Q: What is the target?

A: It is a bacterial protein with a MarR-type helix-turn-helix domain. The site spans a few strands, their connecting loops and parts of neighboring helices.

Q: Here is the target sequence: MIANEKDLLDNLIIDWKEERPDLDASAMLIVGRILKLGKILEKSASIALQDNNINYTDLDVLATLRRSGKPFELTPKQLMKDVLITSGAMTALLDRLEKLDLIYRSPDANDGRIKNASLTKKGIKLIDKAIEIRFNEADESISMLNKIEKENLSVLLKKMTLYFDSK

And here is the starting nanobody: QVQLVESGGGLVQPGGSLRLSCAASGFTSSILAMYWVRQAPGKGPEWLSHMNLVVDYKKYTDSVKGRFTISRDNAKNTLYLQMNSLKPDDTAVYYCVAAVRGERTELYWGQGTQVTVSS

The two are predicted to dock like this:
């Protein structure tokens, strides 16, 4: 870690202290970096997955089905709850995955009006390969941090996500 | 050309058993899941059980758990529903349904078989 080297957010703080010394912008050292890293890391994941012809949001849905256990089948409501991203376009995303033959839609055993999403054999094979690529890419994305730094950052980020998930 | 033909229905006393069969023929695409659905007079369809053929997994609705068993003979392409401890409330037309691979998942329905549970 290079504590003396400045990034965009360090310069942002300096500039705002000059222009509005009455304001405390120090929270942007955390919030601004999270926002910037969010964009960078999402793009990095999508580039790593482009040879599999899926993007990050496709992977999120397929992985959620895969990790839910046999039969790798969830209602749309369960999917919305368990995916990492929040998307108003879940219907369009499921339609795309069905066209790619990665999922199929089937009536729920308890309520036939509900159309579940279920992995196909092609979908299972694709996600089992793609998730290895995704986890390797994630490891590389934080490889500049040591073990203690990774653990501390994870705990702090968890504190924030738990706060917002409770709202 | 595609057909699902149910059989094995009939009249049975309360507490009795029946085994329904559903013979599938004419499918050129993979069958992904198969279901048993029943419809009693004056009621909407009730989805009882299905078999996920992609991962060989079975599900049952609560009203039939422990009494009904879904199974399949892959060599004969036939789905079964073993119905035990039958009750008058089980009286219905029982349908076999197949979810079939395509550009979109397509559902095919059989014509149904009548089950009547009466003293």
């Amino acid at each position: 870690m290079i504590a003396n080297e400045k990034d965009l957010l360090d310069n942002l703080i300096i500039d705002w202290k000059e222009e509005r010394p009455d304001l405390d912008a120090s929270a942007m050292l955390i919030v601004g970096r999270i926002l910037k890293l969010g964009k960078i890391l999402e793009k990095s994941a999508s580039i790593a997955l482009q040879d599999n012809n899926i993007n990050y949001t496709d992977l999120d849905v397929l992985a959620t089905l895969r990790r839910s256990g046999k039969p790798f089948e969830l209602t749309p409501k369960q999917l919305m709850k368990d995916v990492l991203i929040t998307s108003g376009a879940m219907t369009a995303l499921l339609d795309r995955l069905e066209k790619l033959d990665l999922i199929y839609r089937s009536p729920d055993a308890n309520d036939g009006r509900i159309k579940n999403a279920s992995l196909t054999k092609k979908g299972i094979k694709l996600i089992d390969k793609a998730i290895e690529i995704r986890f390797n890419e994630a490891d590389e994305s934080i490889s500049m941090l040591n073990k203690i730094e990774k653990e501390n950052l994870s705990v702090l980020l968890k504190k924030m996500t738990l706060y917002f998930d409770s709202k | 050309q595609v057909q699902l033909v149910e059989s094995g229905g009939g009249l049975v006393q309360p507490g009795g058993s029946l085994r329904l069969s559903c013979a599938a023929s004419g499918f050129t695409s993979s069958i992904l899941a198969m279901y048993w659905v029943r419809q009693a007079p004056g009621k909407g369809p009730e989805w009882l059980s299905h078999m996920n053929l992609v991962v060989d997994y079975k599900k049952y609705t609560d009203s039939v758990k422990g009494r009904f068993t879904i199974s399949r003979d892959n060599a004969k392409n036939t789905l079964y529903l073993q119905m035990n401890s039958l009750k008058p409330d089980d009286t219905a037309v029982y349908y076999c349904v197949a979810a079939v691979r395509g550009e979109r998942t397509e559902l095919y329905w059989g014509q149904g078989t009548q089950v009547t549970v009466s003293s």

How do they meet?

A: All structures and binding effects here are predictions, with nothing measured. Numbering is sequential along each chain, not by an antibody scheme. The binder's CDR1 lies near target Tyr104 to Pro107, beside its framework Trp47. CDR2 reaches from the target's Lys70 loop to its Lys121, and CDR3 sits around target Glu98.

Q: The first round swaps in V54E and L107E. Binder Val54 rests against target Tyr104, Thr120 and Lys121, and Leu107 against target Pro107. What happens?

A: The pair is predicted to boost binding, making this the current lead. Glu54 leaves target Tyr104 but hydrogen-bonds to the target's Lys121 backbone, while Glu107 forms a salt bridge with target Lys115. These polar links probably outweigh binder Tyr35's lost hydrogen bond to target Ser106.

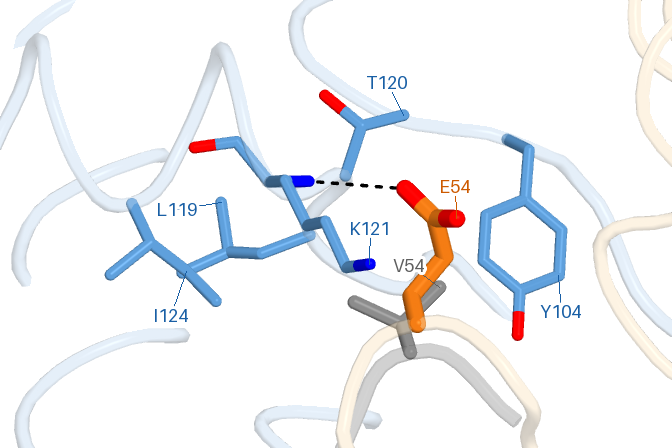
V54E, with the old side chain gray, the new one orange, and target residues including Tyr104, Thr120 and Lys121 blue. Each close-up shows one of several predicted models, with close polar atoms joined by dashes; the text counts only contacts that most of the models share.

Q: What about L32F and E107N? Binder Leu32 touches target Tyr104, and Glu107 pairs with target Lys115.

A: Predicted affinity decreases sharply, and no reliable binding arrangement emerges. Asparagine cannot form the salt bridge, and phenylalanine may crowd the target tyrosine.

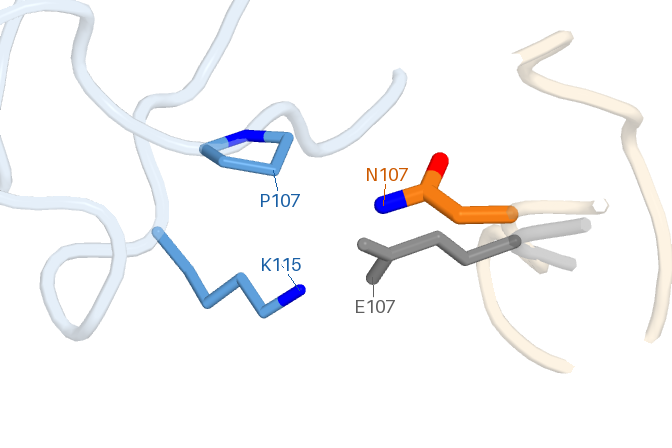
E107N beside target Pro107 and Lys115.

Q: And L32W, L53Y and D56K? Leu32 meets target Tyr104, while Leu53 and Asp56 only graze target Lys121 and Lys70, respectively.

A: The variant badly underperforms in silico and cannot be placed with confidence. Added aromatic bulk or repulsion between lysines could be responsible.

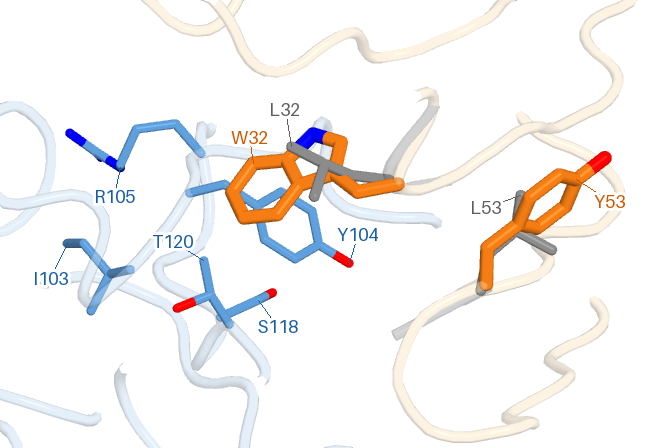
L32W and L53Y overlaid on the earlier pose, near target Tyr104 and Thr120.

Q: Next come S30D, E54V and R104K. Binder Ser30 has no steady partner, Glu54 bonds to target Lys121, and Arg104 pairs with target Asp95.

A: This is computed to be very unfavorable. Asp30 stays free, Lys104 keeps the salt bridge, and Val54 regains target Tyr104. However, hydrogen bonds to target Lys121 and Lys70 disappear, as does Trp47's contact with target Ala109, which may explain the drop.

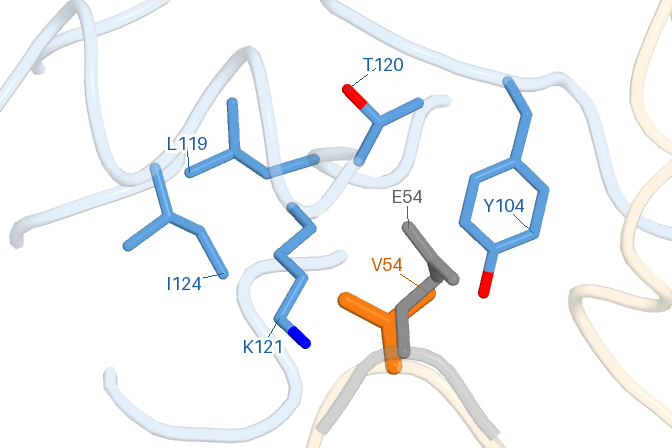
E54V among target Tyr104, Thr120 and Lys121.

Q: How do H50K and T105D fare? Binder His50 brushes target Glu73, and Thr105 hydrogen-bonds to target Glu98 and the target's Arg105 backbone.

A: Predicted affinity is about level, so the current lead stays. Lys50 forms a salt bridge with target Glu73, bonds to target Ser106 and touches target Ala109, and binder Tyr35 gains hydrogen bonds. Asp105 loses the threonine's network, so gains and losses plausibly cancel.

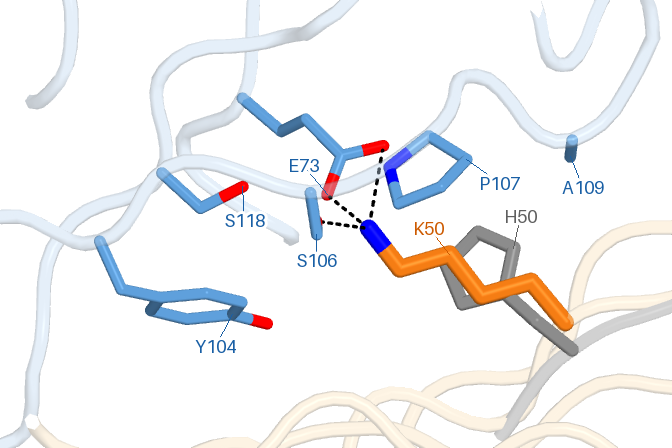
H50K near target Glu73, Ser106 and Ala109.

Q: What of V55M with G102D? Binder Val55 nestles against target Lys70, Pro71 and Phe72, its backbone bonding to that lysine. Gly102 skims target Glu98.

A: Together they are predicted to diminish binding greatly, leaving no dependable pose. Methionine may be too long for that spot, or CDR3 may need glycine's flexibility.

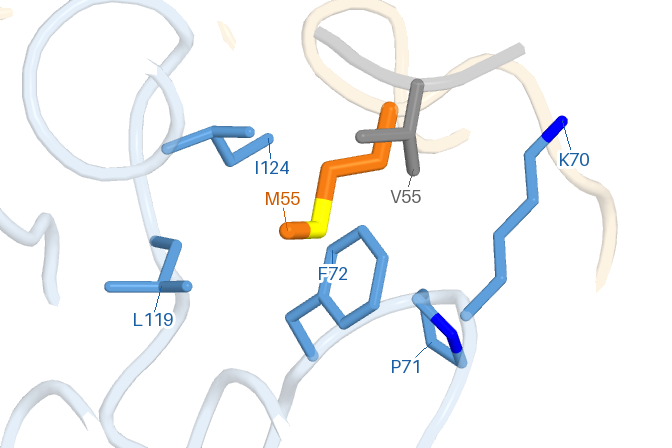
V55M overlaid on the earlier pose, by target Lys70, Pro71 and Phe72.

Q: And V55Y with R104N, changing that same valine and the arginine paired with target Asp95?

A: These are predicted to be very harmful, and the binder's position becomes uncertain. Tyrosine may not fit where the compact valine does, and asparagine removes a charge pair.

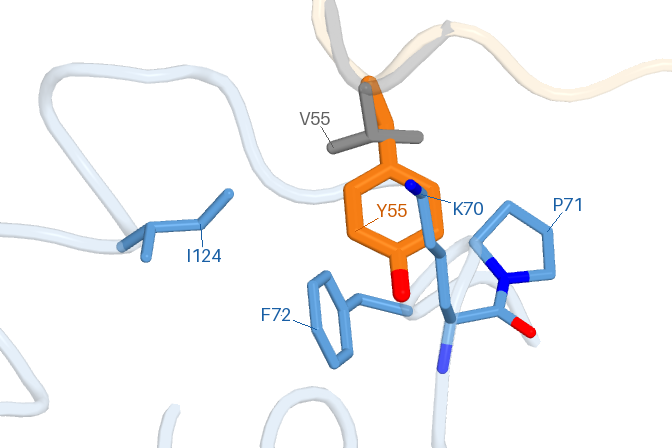
V55Y overlaid on the earlier pose, by target Lys70, Pro71 and Phe72.

Q: The next round has L32I and E54D, at the contacts with target Tyr104 and Lys121. What follows?

A: Predicted affinity decreases steeply, without a trustworthy complex to inspect. Both swaps preserve chemistry, so shape probably matters: aspartate may fall short of the target backbone, and isoleucine branches differently from leucine.

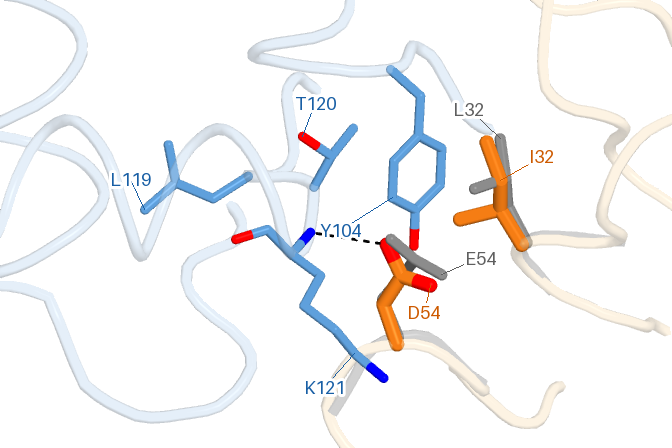
E54D and L32I near target Tyr104, Thr120 and Lys121.

Q: What about V55D, T105L and E107L? The old residues hold the target's Lys70 loop, Glu98 and Lys115, respectively.

A: The trio is computed to be strongly unfavorable, with no settled placement. Leucines cannot supply the polar side-chain links, and aspartate likely suits the target's proline and phenylalanine poorly.

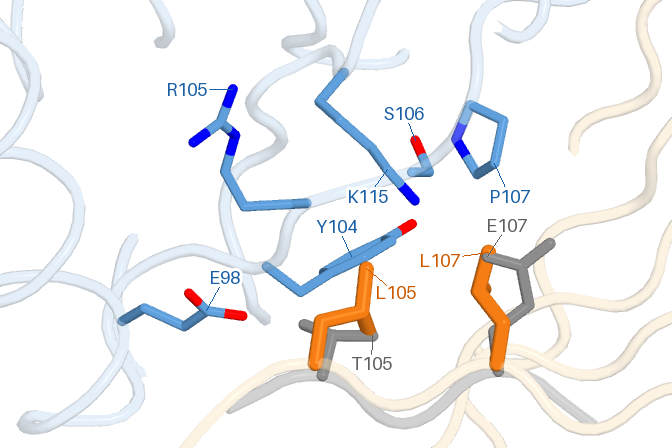
T105L and E107L near target Glu98, Arg105, Pro107 and Lys115.

Q: And N52D with G102P? Binder Asn52 hydrogen-bonds to target Tyr104, and Gly102 lightly touches target Glu98.

A: This design underperforms in silico by a wide margin, and its contacts are unresolved. Aspartate lacks asparagine's hydrogen-bond donor, while proline restricts the backbone, and either could matter.

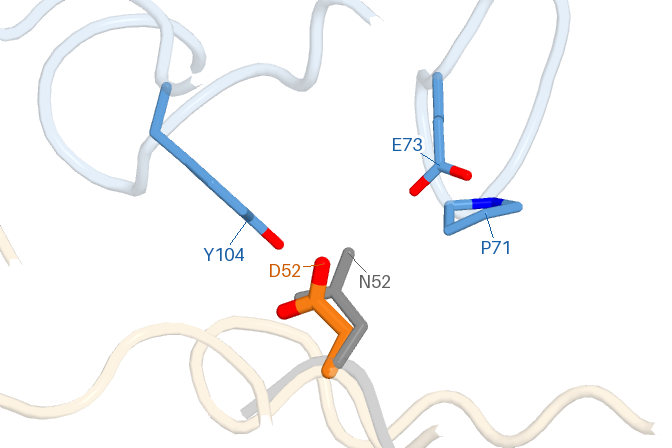
N52D overlaid on the earlier pose, near target Pro71, Glu73 and Tyr104.

Q: Next are L32Q, R101Y and T105S. Binder Leu32 meets target Tyr104, Arg101 forms a salt bridge with target Asp101, and Thr105 bonds to target Glu98.

A: They are predicted to diminish binding severely, and no clear pose results. Serine keeps a hydroxyl, but giving up a nonpolar contact and a charge pair together may be too costly.

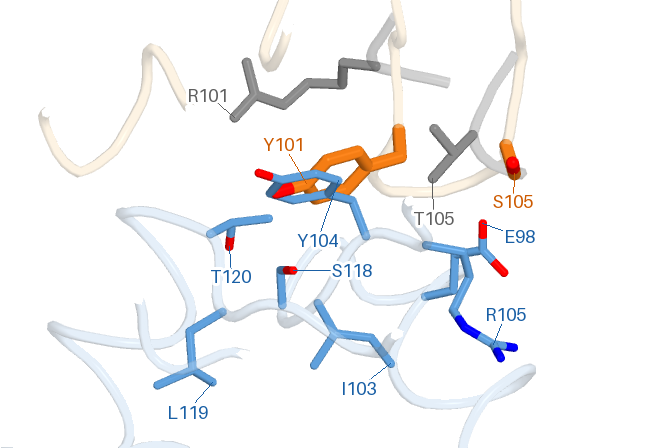
T105S and R101Y overlaid on the earlier pose, near target Glu98, Tyr104 and Arg105.

Q: How about A99V and R104K? Binder Ala99 has no lasting contact, and Arg104 pairs with target Asp95.

A: The variant outperforms the current lead in silico and replaces it. Val99 reaches target Tyr104, and binder Tyr35 and Glu107 gain contacts with target Pro107. Lys104 loses the salt bridge and only grazes target Glu98, so improved packing is the likelier explanation, though neither swap is tested alone.

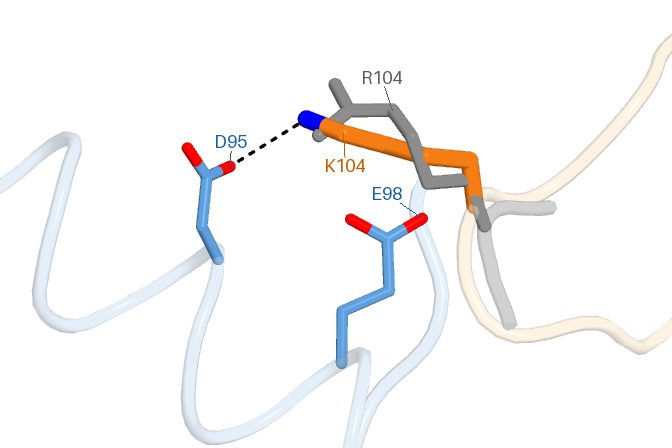
R104K near target Asp95 and Glu98.

Q: What do N52G, V99R and E103Q do? Binder Asn52 and Val99 both contact target Tyr104, and Glu103 lies against target Lys99.

A: They are predicted to be highly harmful, with no convincing fit. Glycine removes a hydrogen-bonding side chain, and arginine may overfill the valine's space.

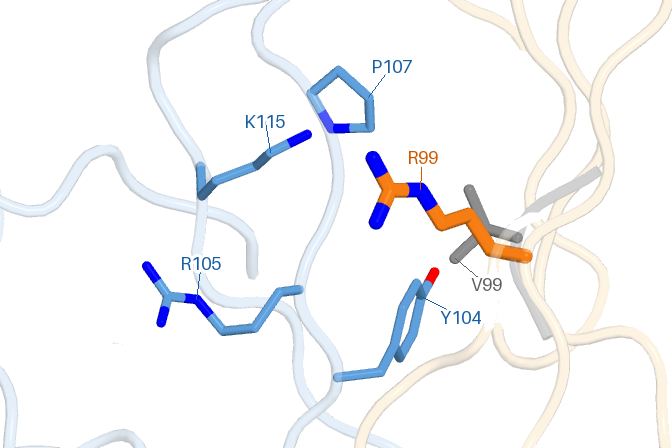
V99R near target Tyr104, Arg105 and Pro107.

Q: And S30D, A33R and E106R? Binder Ala33 just brushes target Tyr104, while Ser30 and Glu106 have no steady partners.

A: Predicted affinity increases, and all three carry into the current lead. Arg33 forms a salt bridge with target Glu73, hydrogen-bonds to target Tyr104, and lies along that residue and target Ser106. Binder Thr105 loses its packing against target Arg105. Asp30 and Arg106 find no regular contact, so Arg33's reach and charge probably drive the gain.

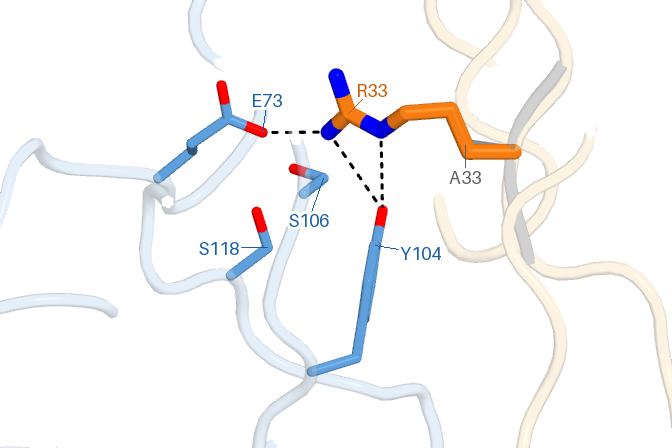
A33R among target Glu73, Tyr104 and Ser106.

Q: Next come R33A, E103G and E107L. The old residues engage target Glu73, Lys99 and Lys115, respectively, among others.

A: The set is computed to be unfavorable. Ala33 and Gly103 hardly reach the target, and Leu107 keeps only target Pro107. The missing salt bridges likely cost more than binder Thr105 recovers by leaning on target Arg105 again.

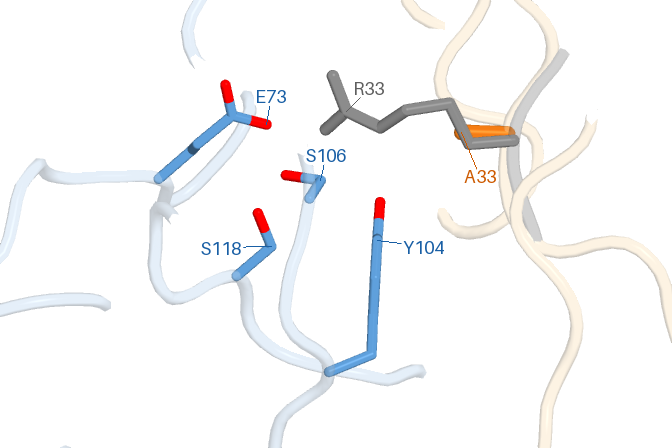
R33A among target Glu73, Tyr104 and Ser106.

Q: What about L32F and Y57R? Binder Leu32 touches target Tyr104, and Tyr57 covers target Lys70 and Pro71.

A: Predicted affinity decreases greatly, and the binding geometry is unclear. Arginine may be repelled by the target lysine, and phenylalanine may again fit poorly.

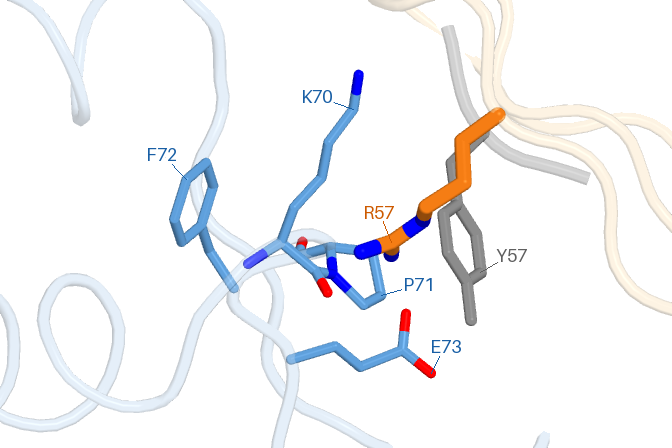
Y57R overlaid on the earlier pose, beside target Lys70, Pro71 and Glu73.

Q: And R33A with E54I, where Arg33 pairs with target Glu73 and Glu54 bonds to the target's Lys121 backbone?

A: The pair is predicted to diminish binding markedly. Both links vanish, as does Val55's hydrogen bond to target Lys70. Ile54 touches target Tyr104, Thr120 and Lys121 as valine does, suggesting that nonpolar contact here is a poor substitute for glutamate's bond.

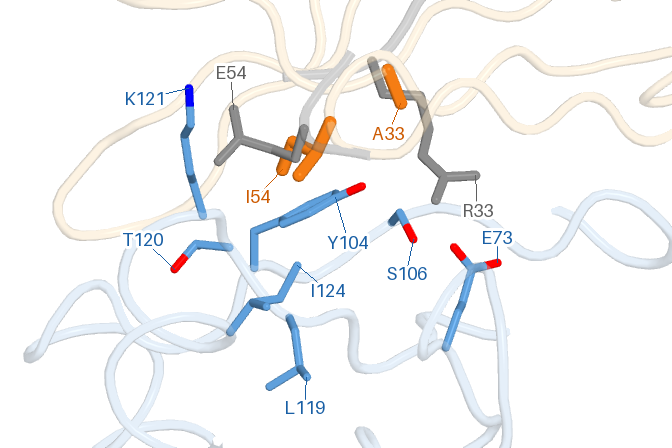
E54I and R33A near target Glu73, Tyr104 and Lys121.

Q: How do L32V, N52L and R101Q fare? Binder Leu32 and Asn52 contact target Tyr104, and Arg101 pairs with target Asp101.

A: The design heavily underperforms in silico, yielding no credible arrangement. Leucine cannot make asparagine's hydrogen bond and glutamine lacks arginine's charge, so several anchors probably weaken at once.

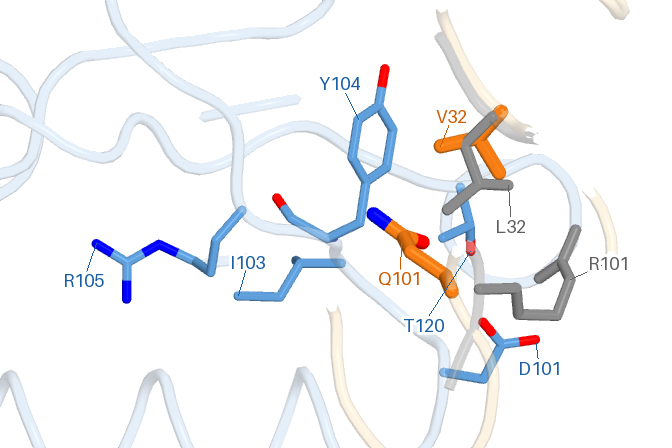
R101Q and L32V overlaid on the earlier pose, near target Asp101 and Tyr104.

Q: Which design comes out best overall?

A: The one carrying S30D, A33R, V54E, A99V, R104K, E106R and L107E. It far outperforms the start in silico, with moderate confidence in its predicted interface.

Its sequence is: QVQLVESGGGLVQPGGSLRLSCAASGFTSDILRMYWVRQAPGKGPEWLSHMNLEVDYKKYTDSVKGRFTISRDNAKNTLYLQMNSLKPDDTAVYYCVAVVRGEKTREYWGQGTQVTVSS

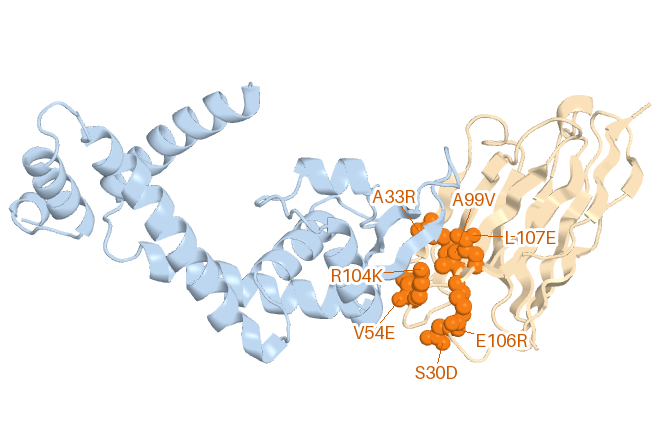
The whole final complex, with the target pale blue, the binder pale orange and side chains that differ from the start as orange spheres.

Q: So what does this target want from a binder?

A: The predictions favor surrounding target Tyr104 with aliphatic Leu32 and Val99 and hydrogen-bonding Asn52 and Arg33. Around that center, they favor complementary charges: binder Arg33 for target Glu73, binder Arg101 for target Asp101, and binder Glu107 for target Lys115. Binder Glu54 offers a long acceptor for the target's Lys121 backbone, and binder Thr105 a small hydroxyl-bearing side chain for target Glu98. Compact Val55 and aromatic Tyr57 cover the target's Lys70 loop, while the rings of Tyr35 and Trp47 meet target Pro107.

The predictions disfavor trading the polar links for hydrophobic side chains. Every variant altering binder Leu32, Asn52, Val55 or Arg101 is also computed to be far worse. Those swaps always come with others, so the case for keeping any one of these residues remains an inference.